Interviewer: How does a small helical binder grip a patch of leucine, methionine and aromatic side chains, edged with polar groups that need water or a partner? That is the problem posed by this VOC family protein from Bacillota.

The target sequence is: MNIHHIGYLVKRLEKAAAAFEALGYGREGDVTRDELRGIDILFLEKDGYRIELVSPYRPDSVVSGLLKTHKNAPYHICYGSGDFAADLAALEGGGYLRMGDPQAAPAIGGRRVVFLMHPAMGMIEVLEEKVPEEKGKAV

The starting minibinder is: SKEKEKEKLLDLVDLMEQAIKYNPDKLGKDPKFRELYKKLKEIAKKGFPNDKEIKELYKELKEKLKKILS

Modelled complex:
């Protein structure tokens, strides 16, 4: 699996984006609203390093509880998978726990993602980079 | 060894605590998830688990996560 991005949880998306831009990060696309998860997402890039800025826009978002005790900070690394089922099975065999079912993510073209928890490393995300041929044609 | 079993048990405690931190509304408020967390902490306090018991607790944790977060 290849590194796709670092997820960075922030309270104020626009102010955080400006702070990253002052360090020389550039925007990679526009702000995406993920209504399933209740979050706004902006990708930033510098020197081949990708940051996914994440901020809740509603109080019942998937990160609103975490934000109370964990903010403005990185909170996961996302890995791109070429064989989603095999990579998830290998991670679970290595002591990771799957944090729900894989779900489509609009910020990355509708590709599926899932979080996994490791007792010593914390949260990772796995991104399905390869989709069934029919599904890939529907975009 | 006893140190390895202790580490595996503490790993389960860490997993449950981290999971609650990340999803307090679904996991932190679920009475069956809290019951498993309490059970796991009681076993850690007593220091009795063997490798088979740890694997069974791991399986129980995986099943509850799947049900609650599905």
């Amino acid at each position: 699996m290849n590194i796709h991005h670092i997820g960075y949880l922030v309270k104020r998306l626009e102010k955080a984006a400006a702070a990253f831009e002052a360090l020389g990060y550039g925007r990679e696309g526009d702000v995406t609203r993920d209504e399933l998860r209740g979050i706004d997402i902006l990708f930033l890039e510098k020197d081949g390093y990708r940051i996914e800025l994440v901020s809740p826009y509603r109080p019942d978002s998937v990160v609103s509880g975490l934000l109370k005790t964990h903010k403005n900070a990185p909170y996961h690394i996302c890995y791109g998978s070429g064989d989603f089922a095999a990579d998830l099975a290998a991670l679970e065999g290595g002591g990771y726990l799957r944090m729900g079912d894989p779900q489509a993510a609009p910020a990355i073209g509708g590709r599926r993602v899932v979080f996994l928890m490791h007792p010593a490393m914390g949260m990772i995300e796995v991104l399905e980079e390869k989709v069934p041929e029919e599904k890939g044609k529907a975009v | 060894s006893k140190e390895k079993e202790k580490e595996k048990l503490l790993d389960l405690v860490d997993l449950m605590e981290q999971a609650i931190k990340y999803n307090p509304d679904k996991l932190g408020k679920d009475p069956k998830f809290r019951e498993l967390y309490k059970k796991l902490k009681e076993i850690a306090k007593k220091g009795f688990p063997n490798d088979k018991e740890i694997k069974e607790l791991y399986k129980e944790l995986k099943e509850k996560l799947k049900k609650i977060l599905s």

Designer: All structures and binding changes here are computed, not measured. The binder's first helix lies across the target's Leu66, Met117 and Pro119, while its fourth covers Leu97 and Met99. Each candidate is compared with the baseline, the best design so far.

Interviewer: What does Leu27→Phe do in the binder's second helix?

Designer: It gives a predicted loss. Leu27 only grazes the target's Met99, and with phenylalanine there is no reliable bound arrangement, so the contacts leave the cause open.

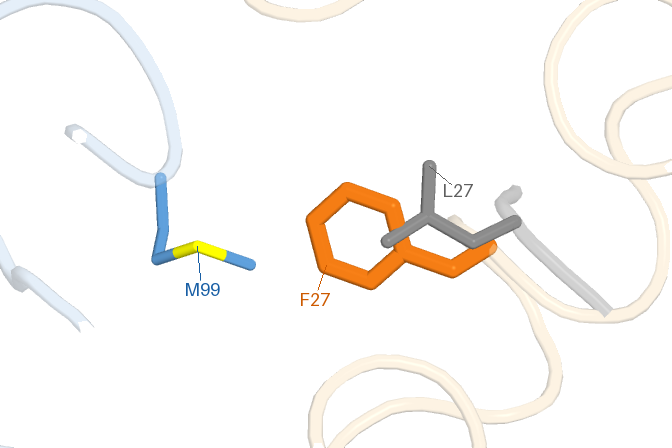
Leu27→Phe beside target Met99, with the old side chain gray, the new one orange and target residues blue. Only one of the repeated predictions is pictured each time, with dashes for its possible hydrogen bonds; a bond that most other predictions lack is treated as absent in the text.

Interviewer: And Ala19→Glu, in the first helix?

Designer: Computed binding goes down sharply. Ala19 rests against the target's Met99, whereas the glutamate version cannot be placed with confidence. A larger, charged side chain probably fits poorly in such oily surroundings.

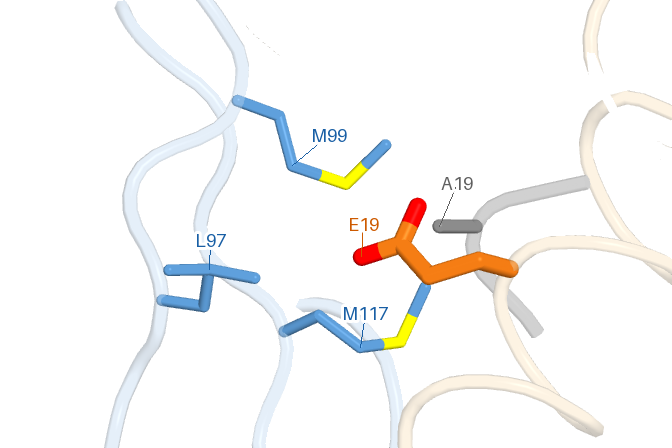
Ala19→Glu with target Leu97, Met99 and Met117.

Interviewer: How about Leu65→Phe, in the fourth helix?

Designer: It underperforms in silico. Leucine spans the target's Leu97 and Met99, but phenylalanine keeps only Leu97, and binder Ala19 also loses Met99. The rigid ring may disturb the local fit.

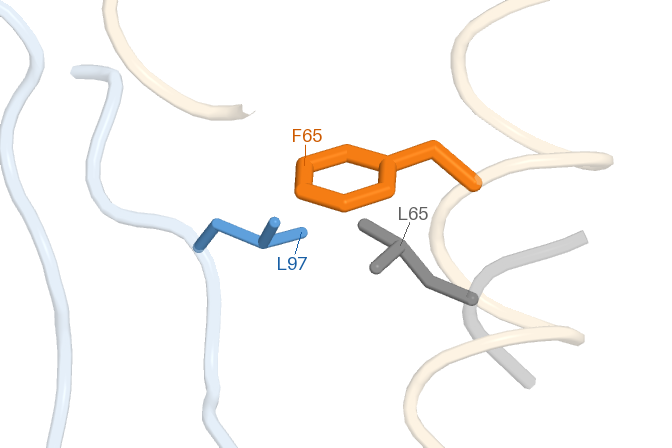
Leu65→Phe near target Leu97, with the old binder laid onto the new pose.

Interviewer: What about Ala19→Gly/Tyr58→Phe/Leu65→Glu/Leu69→Phe?

Designer: That is a large predicted loss, with no dependable pose. The original residues all lean on the target's Leu97 or Met99. Glutamate could be costly there, and glycine can loosen a helix, but the effects cannot be separated.

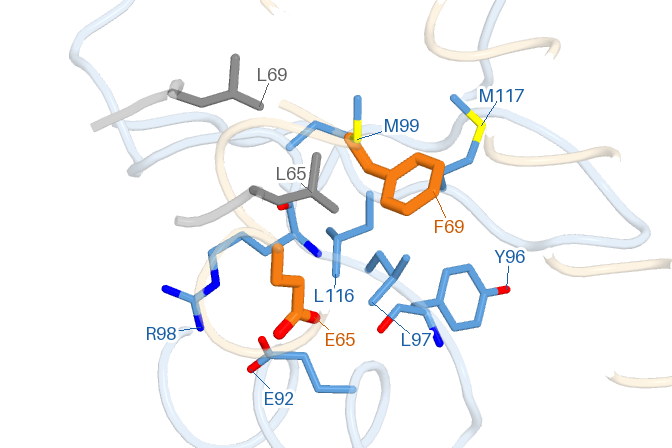
Leu69→Phe and Leu65→Glu, overlaid on the earlier pose, near target Leu97, Arg98 and Met99.

Interviewer: And Leu15→Glu/Pro24→Asp/Leu27→Met/Leu65→Tyr?

Designer: The set is predicted to be very damaging, and its placement is uncertain. Binder Leu15 normally nestles among the target's Leu97, Met117, His118 and Pro119. Burying a charge there is a plausible cause, though any of the substitutions could contribute.

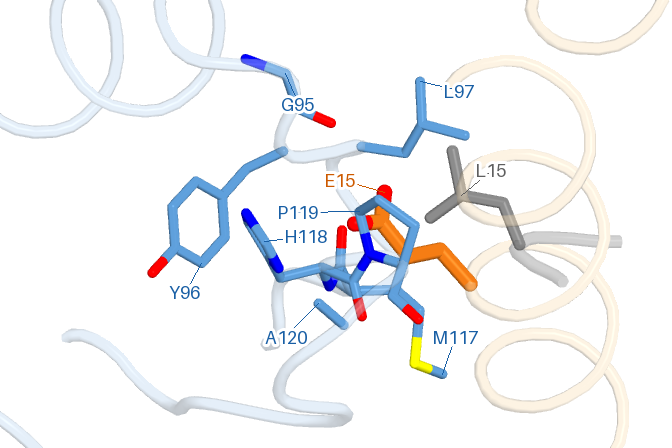
Leu15→Glu, overlaid on the earlier pose, among target Leu97, Met117, His118 and Pro119.

Interviewer: What happens with Asn23→Tyr, in the loop after the first helix?

Designer: It brings a large predicted gain and becomes the baseline. Asparagine has no lasting target contact, while tyrosine lies against Met99 and Met123. Flexible methionines mold well around aromatic rings, which likely helps. Binder Ser70 also gains hydrogen bonds to the target's Asp101, although Gln18 and Ala19 give up some contacts.

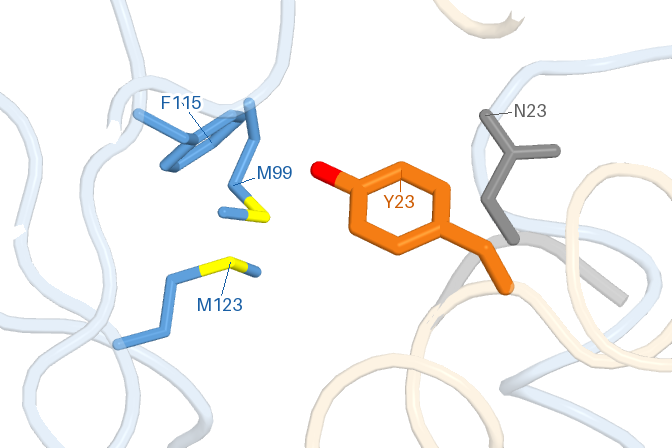
Asn23→Tyr with target Met99, Phe115 and Met123.

Interviewer: And next door, Tyr22→Leu?

Designer: Computed binding falls steeply. Tyr22 reaches the target's Leu66, Tyr75, Met117 and Met123; leucine retains only Met123, and binder Tyr23 loses its own contact with that residue. Being hydrophobic seems insufficient here without the reach and broad face of a ring.

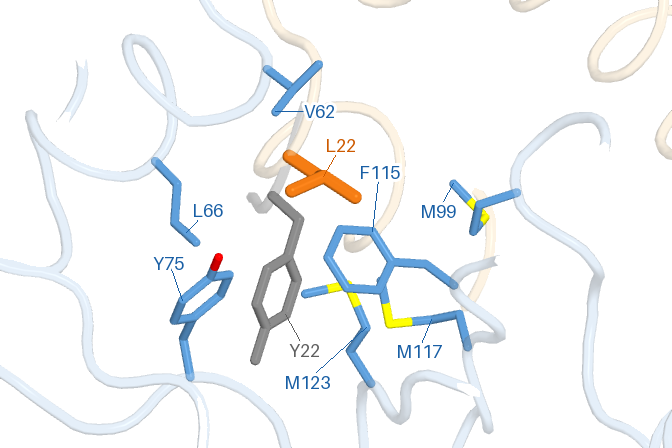
Tyr22→Leu among target Leu66, Tyr75, Met117 and Met123.

Interviewer: How does Lys21→Tyr fare?

Designer: It outperforms in silico, so it is carried forward with Tyr23. Lysine merely brushes the target's Leu66 and His70. Tyrosine settles against both and hydrogen bonds to the histidine, and a ring with a polar tip plausibly suits this mixed edge. Binder Gln18 also recovers its contacts with Met117 and the His118 backbone.

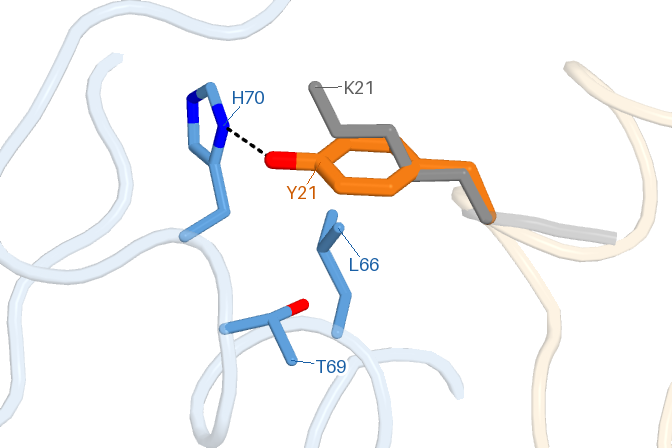
Lys21→Tyr with target Leu66, Thr69 and His70.

Interviewer: What about Ala19→Val?

Designer: The result is a predicted loss. Alanine now only skims the target's Met99 and Met117, and valine presses more fully on Met99, so added contact does not explain the outcome. Valine's branching is less favorable in a helix, and space may be tight.

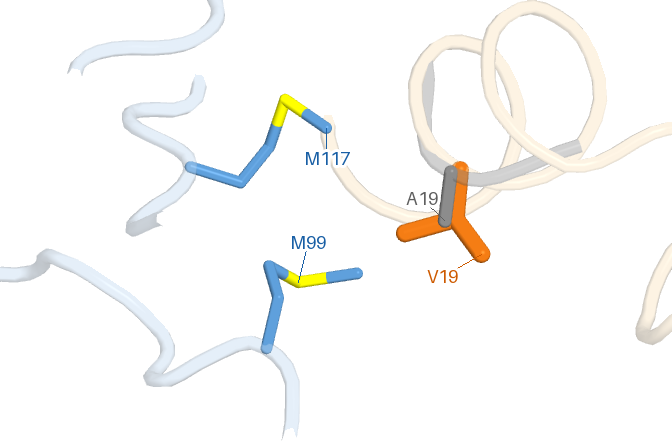
Ala19→Val with target Met99 and Met117.

Interviewer: And Gln18→Ala/Tyr23→Ile/Pro24→Phe/Ser70→Asn?

Designer: It underperforms badly in silico, with no trustworthy pose. The set removes the ring on the target's Met99, the side chain beside Met117 and His118, and the proline against Gly65. No single substitution can be blamed.

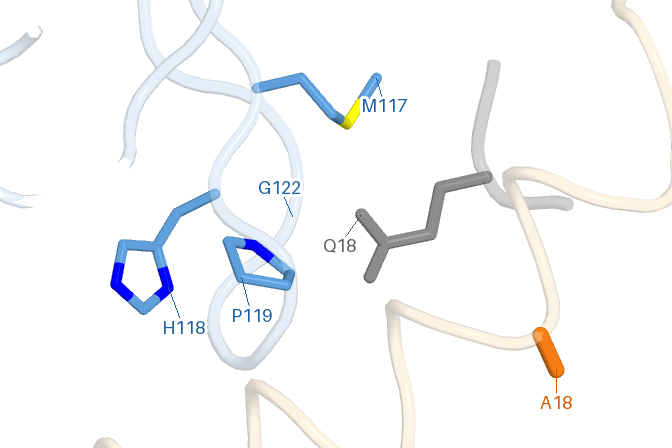
Gln18→Ala, overlaid on the earlier pose, near target Met117, His118 and Pro119.

Interviewer: What does Tyr21→Asn do?

Designer: Computed binding goes down. Asparagine hardly reaches the target's Leu66 and loses both the packing and the hydrogen bond with His70. A short polar side chain apparently cannot stand in for tyrosine, even though binder Gln18 picks up hydrogen bonds to the target backbone.

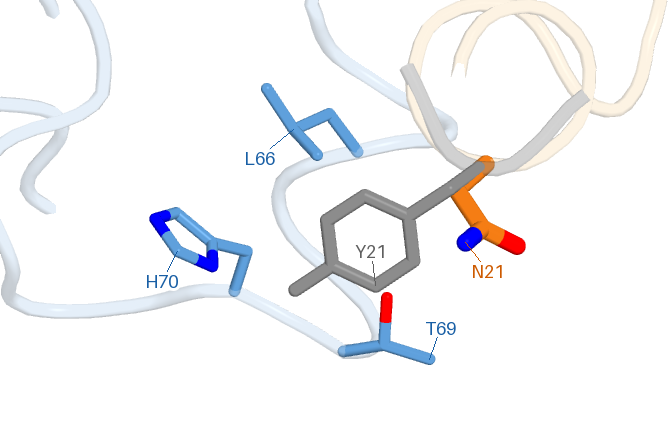
Tyr21→Asn with target Leu66, Thr69 and His70.

Interviewer: And Tyr22→Phe?

Designer: It is predicted to be tolerated, with no clear change, so the baseline keeps tyrosine. Phenylalanine preserves the contacts with the target's Leu66, Tyr75, Met117 and Met123. Together with the leucine result, this suggests that the ring matters and the hydroxyl is dispensable.

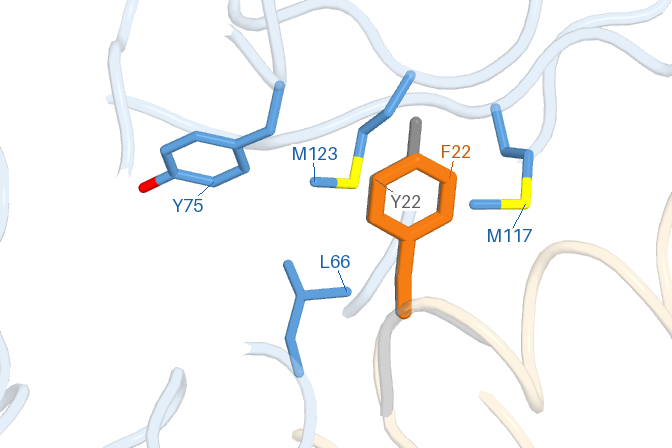
Tyr22→Phe among target Leu66, Tyr75, Met117 and Met123.

Interviewer: How about Ser70→His, at the binder's C-terminus?

Designer: That is predicted to be damaging. Serine in this baseline lightly touches the target's Asp101, and histidine instead grazes Gln103. Binder Lys66 loses its salt bridge to Asp101, and Tyr22 slips off Tyr75 and Met117, so the cost may come from a wider shift.

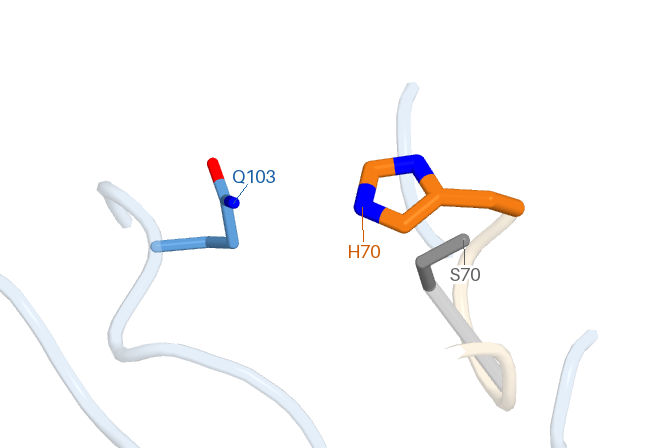
Ser70→His near target Gln103, with the old binder laid onto the new pose.

Interviewer: What about Lys66→His, in the fourth helix?

Designer: Computed binding is essentially unchanged, and the baseline stays. A hydrogen bond to the target's Asp101 replaces the salt bridge, suggesting that a polar partner serves without a full positive charge.

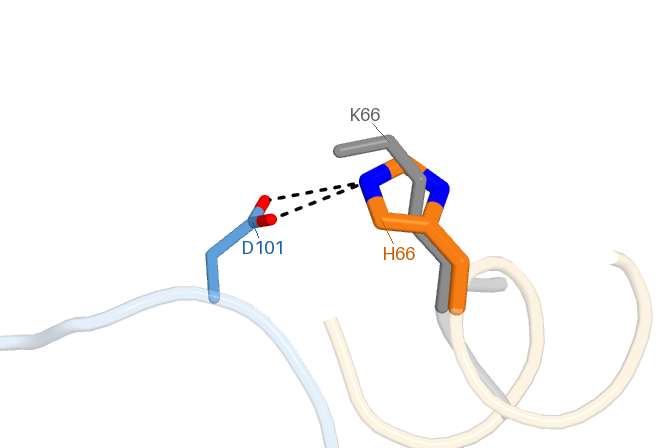
Lys66→His with target Asp101.

Interviewer: And Leu65→Ile?

Designer: It is neutral in silico and is not adopted. Isoleucine covers the target's Leu97 and Met99 as leucine does, so either aliphatic shape seems to fit.

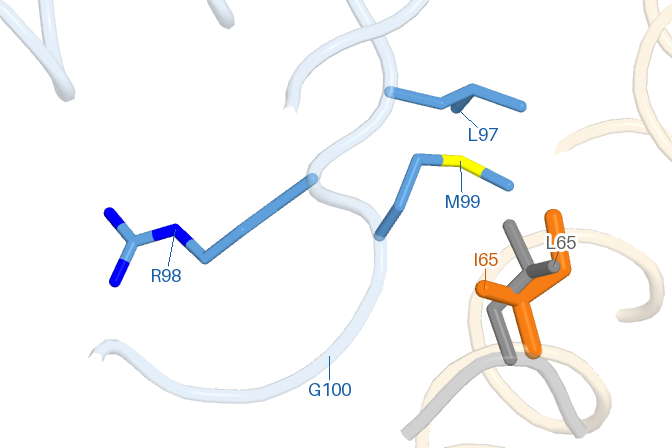
Leu65→Ile with target Leu97, Arg98, Met99 and Gly100.

Interviewer: What comes of Tyr23→Val/Asp25→Trp/Tyr58→Asp/Leu65→Phe?

Designer: A large predicted loss. Trp25 gains packing on the target's Ser64, Gly65 and Lys68, and Phe65 reaches Met117 as well as Leu97 and Met99. But Val23 scarcely meets Met99, Asp58 has no stable target contact, and binder Tyr22 loses Tyr75. Peripheral packing may not make up for a weakened center, though the substitutions remain entangled.

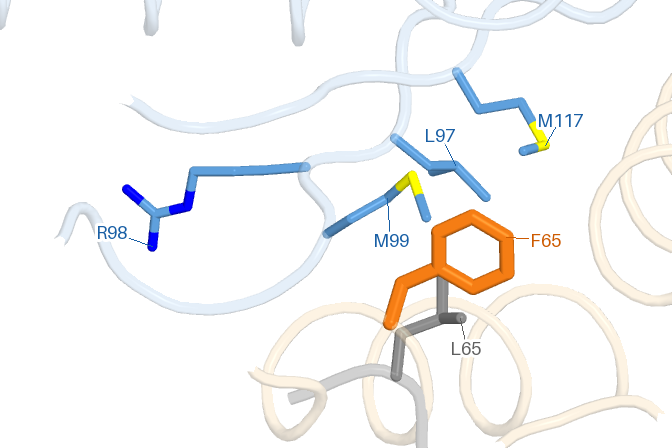
Leu65→Phe with target Leu97, Arg98, Met99 and Met117.

Interviewer: And Leu15→Met/Gln18→Arg/Tyr21→Arg/Asp25→Glu?

Designer: Computed binding drops a long way. Met15 lacks leucine's contact with the target's Met117, Arg18 lacks the hydrogen bond to the His118 backbone, and Arg21 loses His70. Glu25 stays clear of the target. These long, flexible side chains may fit less snugly, but their individual shares are unknown.

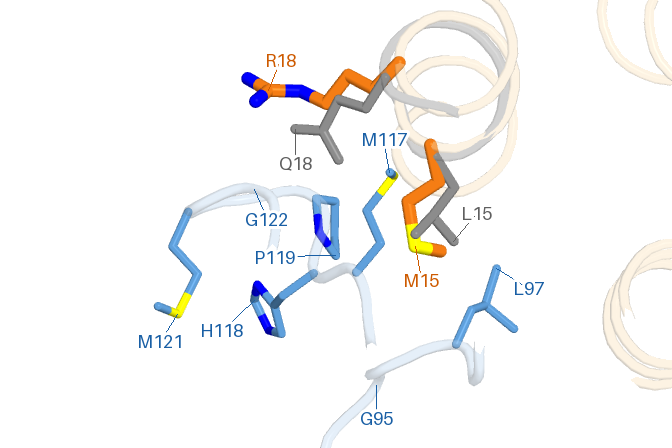
Leu15→Met and Gln18→Arg near target Leu97, Met117, His118 and Pro119.

Interviewer: What about Glu5→Val/Asp14→Ser/Gln18→Asn/Lys66→His?

Designer: The combination is predicted to be advantageous and becomes the baseline. Position 5 stays away from the target, Ser14 still meets Pro119, and Asn18 keeps the contacts with Met117 and the His118 backbone. His66 hydrogen bonds to Asp101, an exchange that is neutral alone. Such similar contacts do not explain the gain.

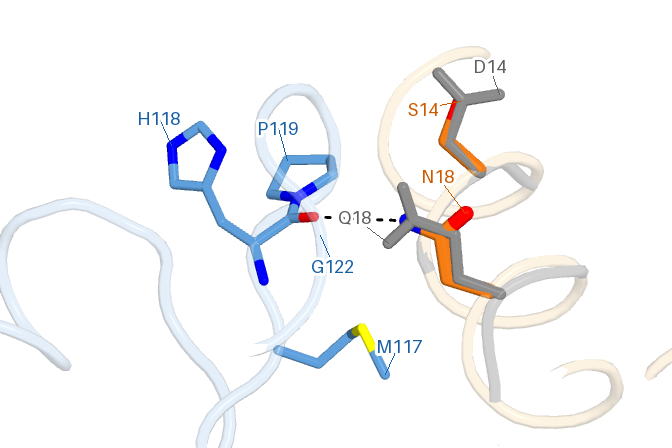
Gln18→Asn and Asp14→Ser near target Met117, His118 and Pro119.

Interviewer: Which design comes out best overall?

Designer: The one carrying Glu5→Val/Asp14→Ser/Gln18→Asn/Lys21→Tyr/Asn23→Tyr/Lys66→His. It far outperforms the start in silico, and its interface is modelled with confidence.

Its sequence is: SKEKVKEKLLDLVSLMENAIYYYPDKLGKDPKFRELYKKLKEIAKKGFPNDKEIKELYKELKEKLHKILS

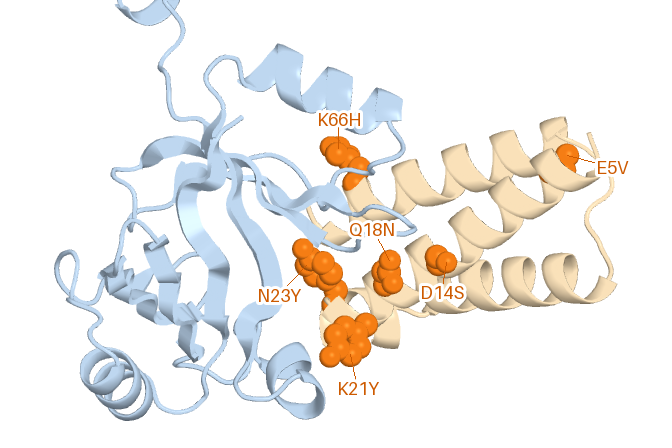
The final complex, with the target pale blue, the binder pale orange and side chains that differ from the start as orange spheres.

Interviewer: So what does this target want from a binder?

Designer: The predictions favor a run of aromatic side chains. Binder position 21 suits tyrosine, which meets the target's Leu66 and hydrogen bonds to His70. Position 22 takes tyrosine or phenylalanine against Leu66, Tyr75, Met117 and Met123, and position 23 suits tyrosine over Met99 and Met123.

Around those rings, they favor a small alanine at 19 and leucine or isoleucine at 65, on the target's Leu97 and Met99. Binder Leu15 also sits centrally, though it is never varied alone. At the polar edges, the favored designs have glutamine or asparagine at 18 by the target's His118 backbone, with lysine or histidine at 66 and serine at 70 facing Asp101.

The predictions argue against giving up the rings, enlarging or charging position 19, and putting phenylalanine at 27 or 65 or histidine at 70. Acidic residues facing the hydrophobic patch also look risky, although much of that evidence comes from combined substitutions.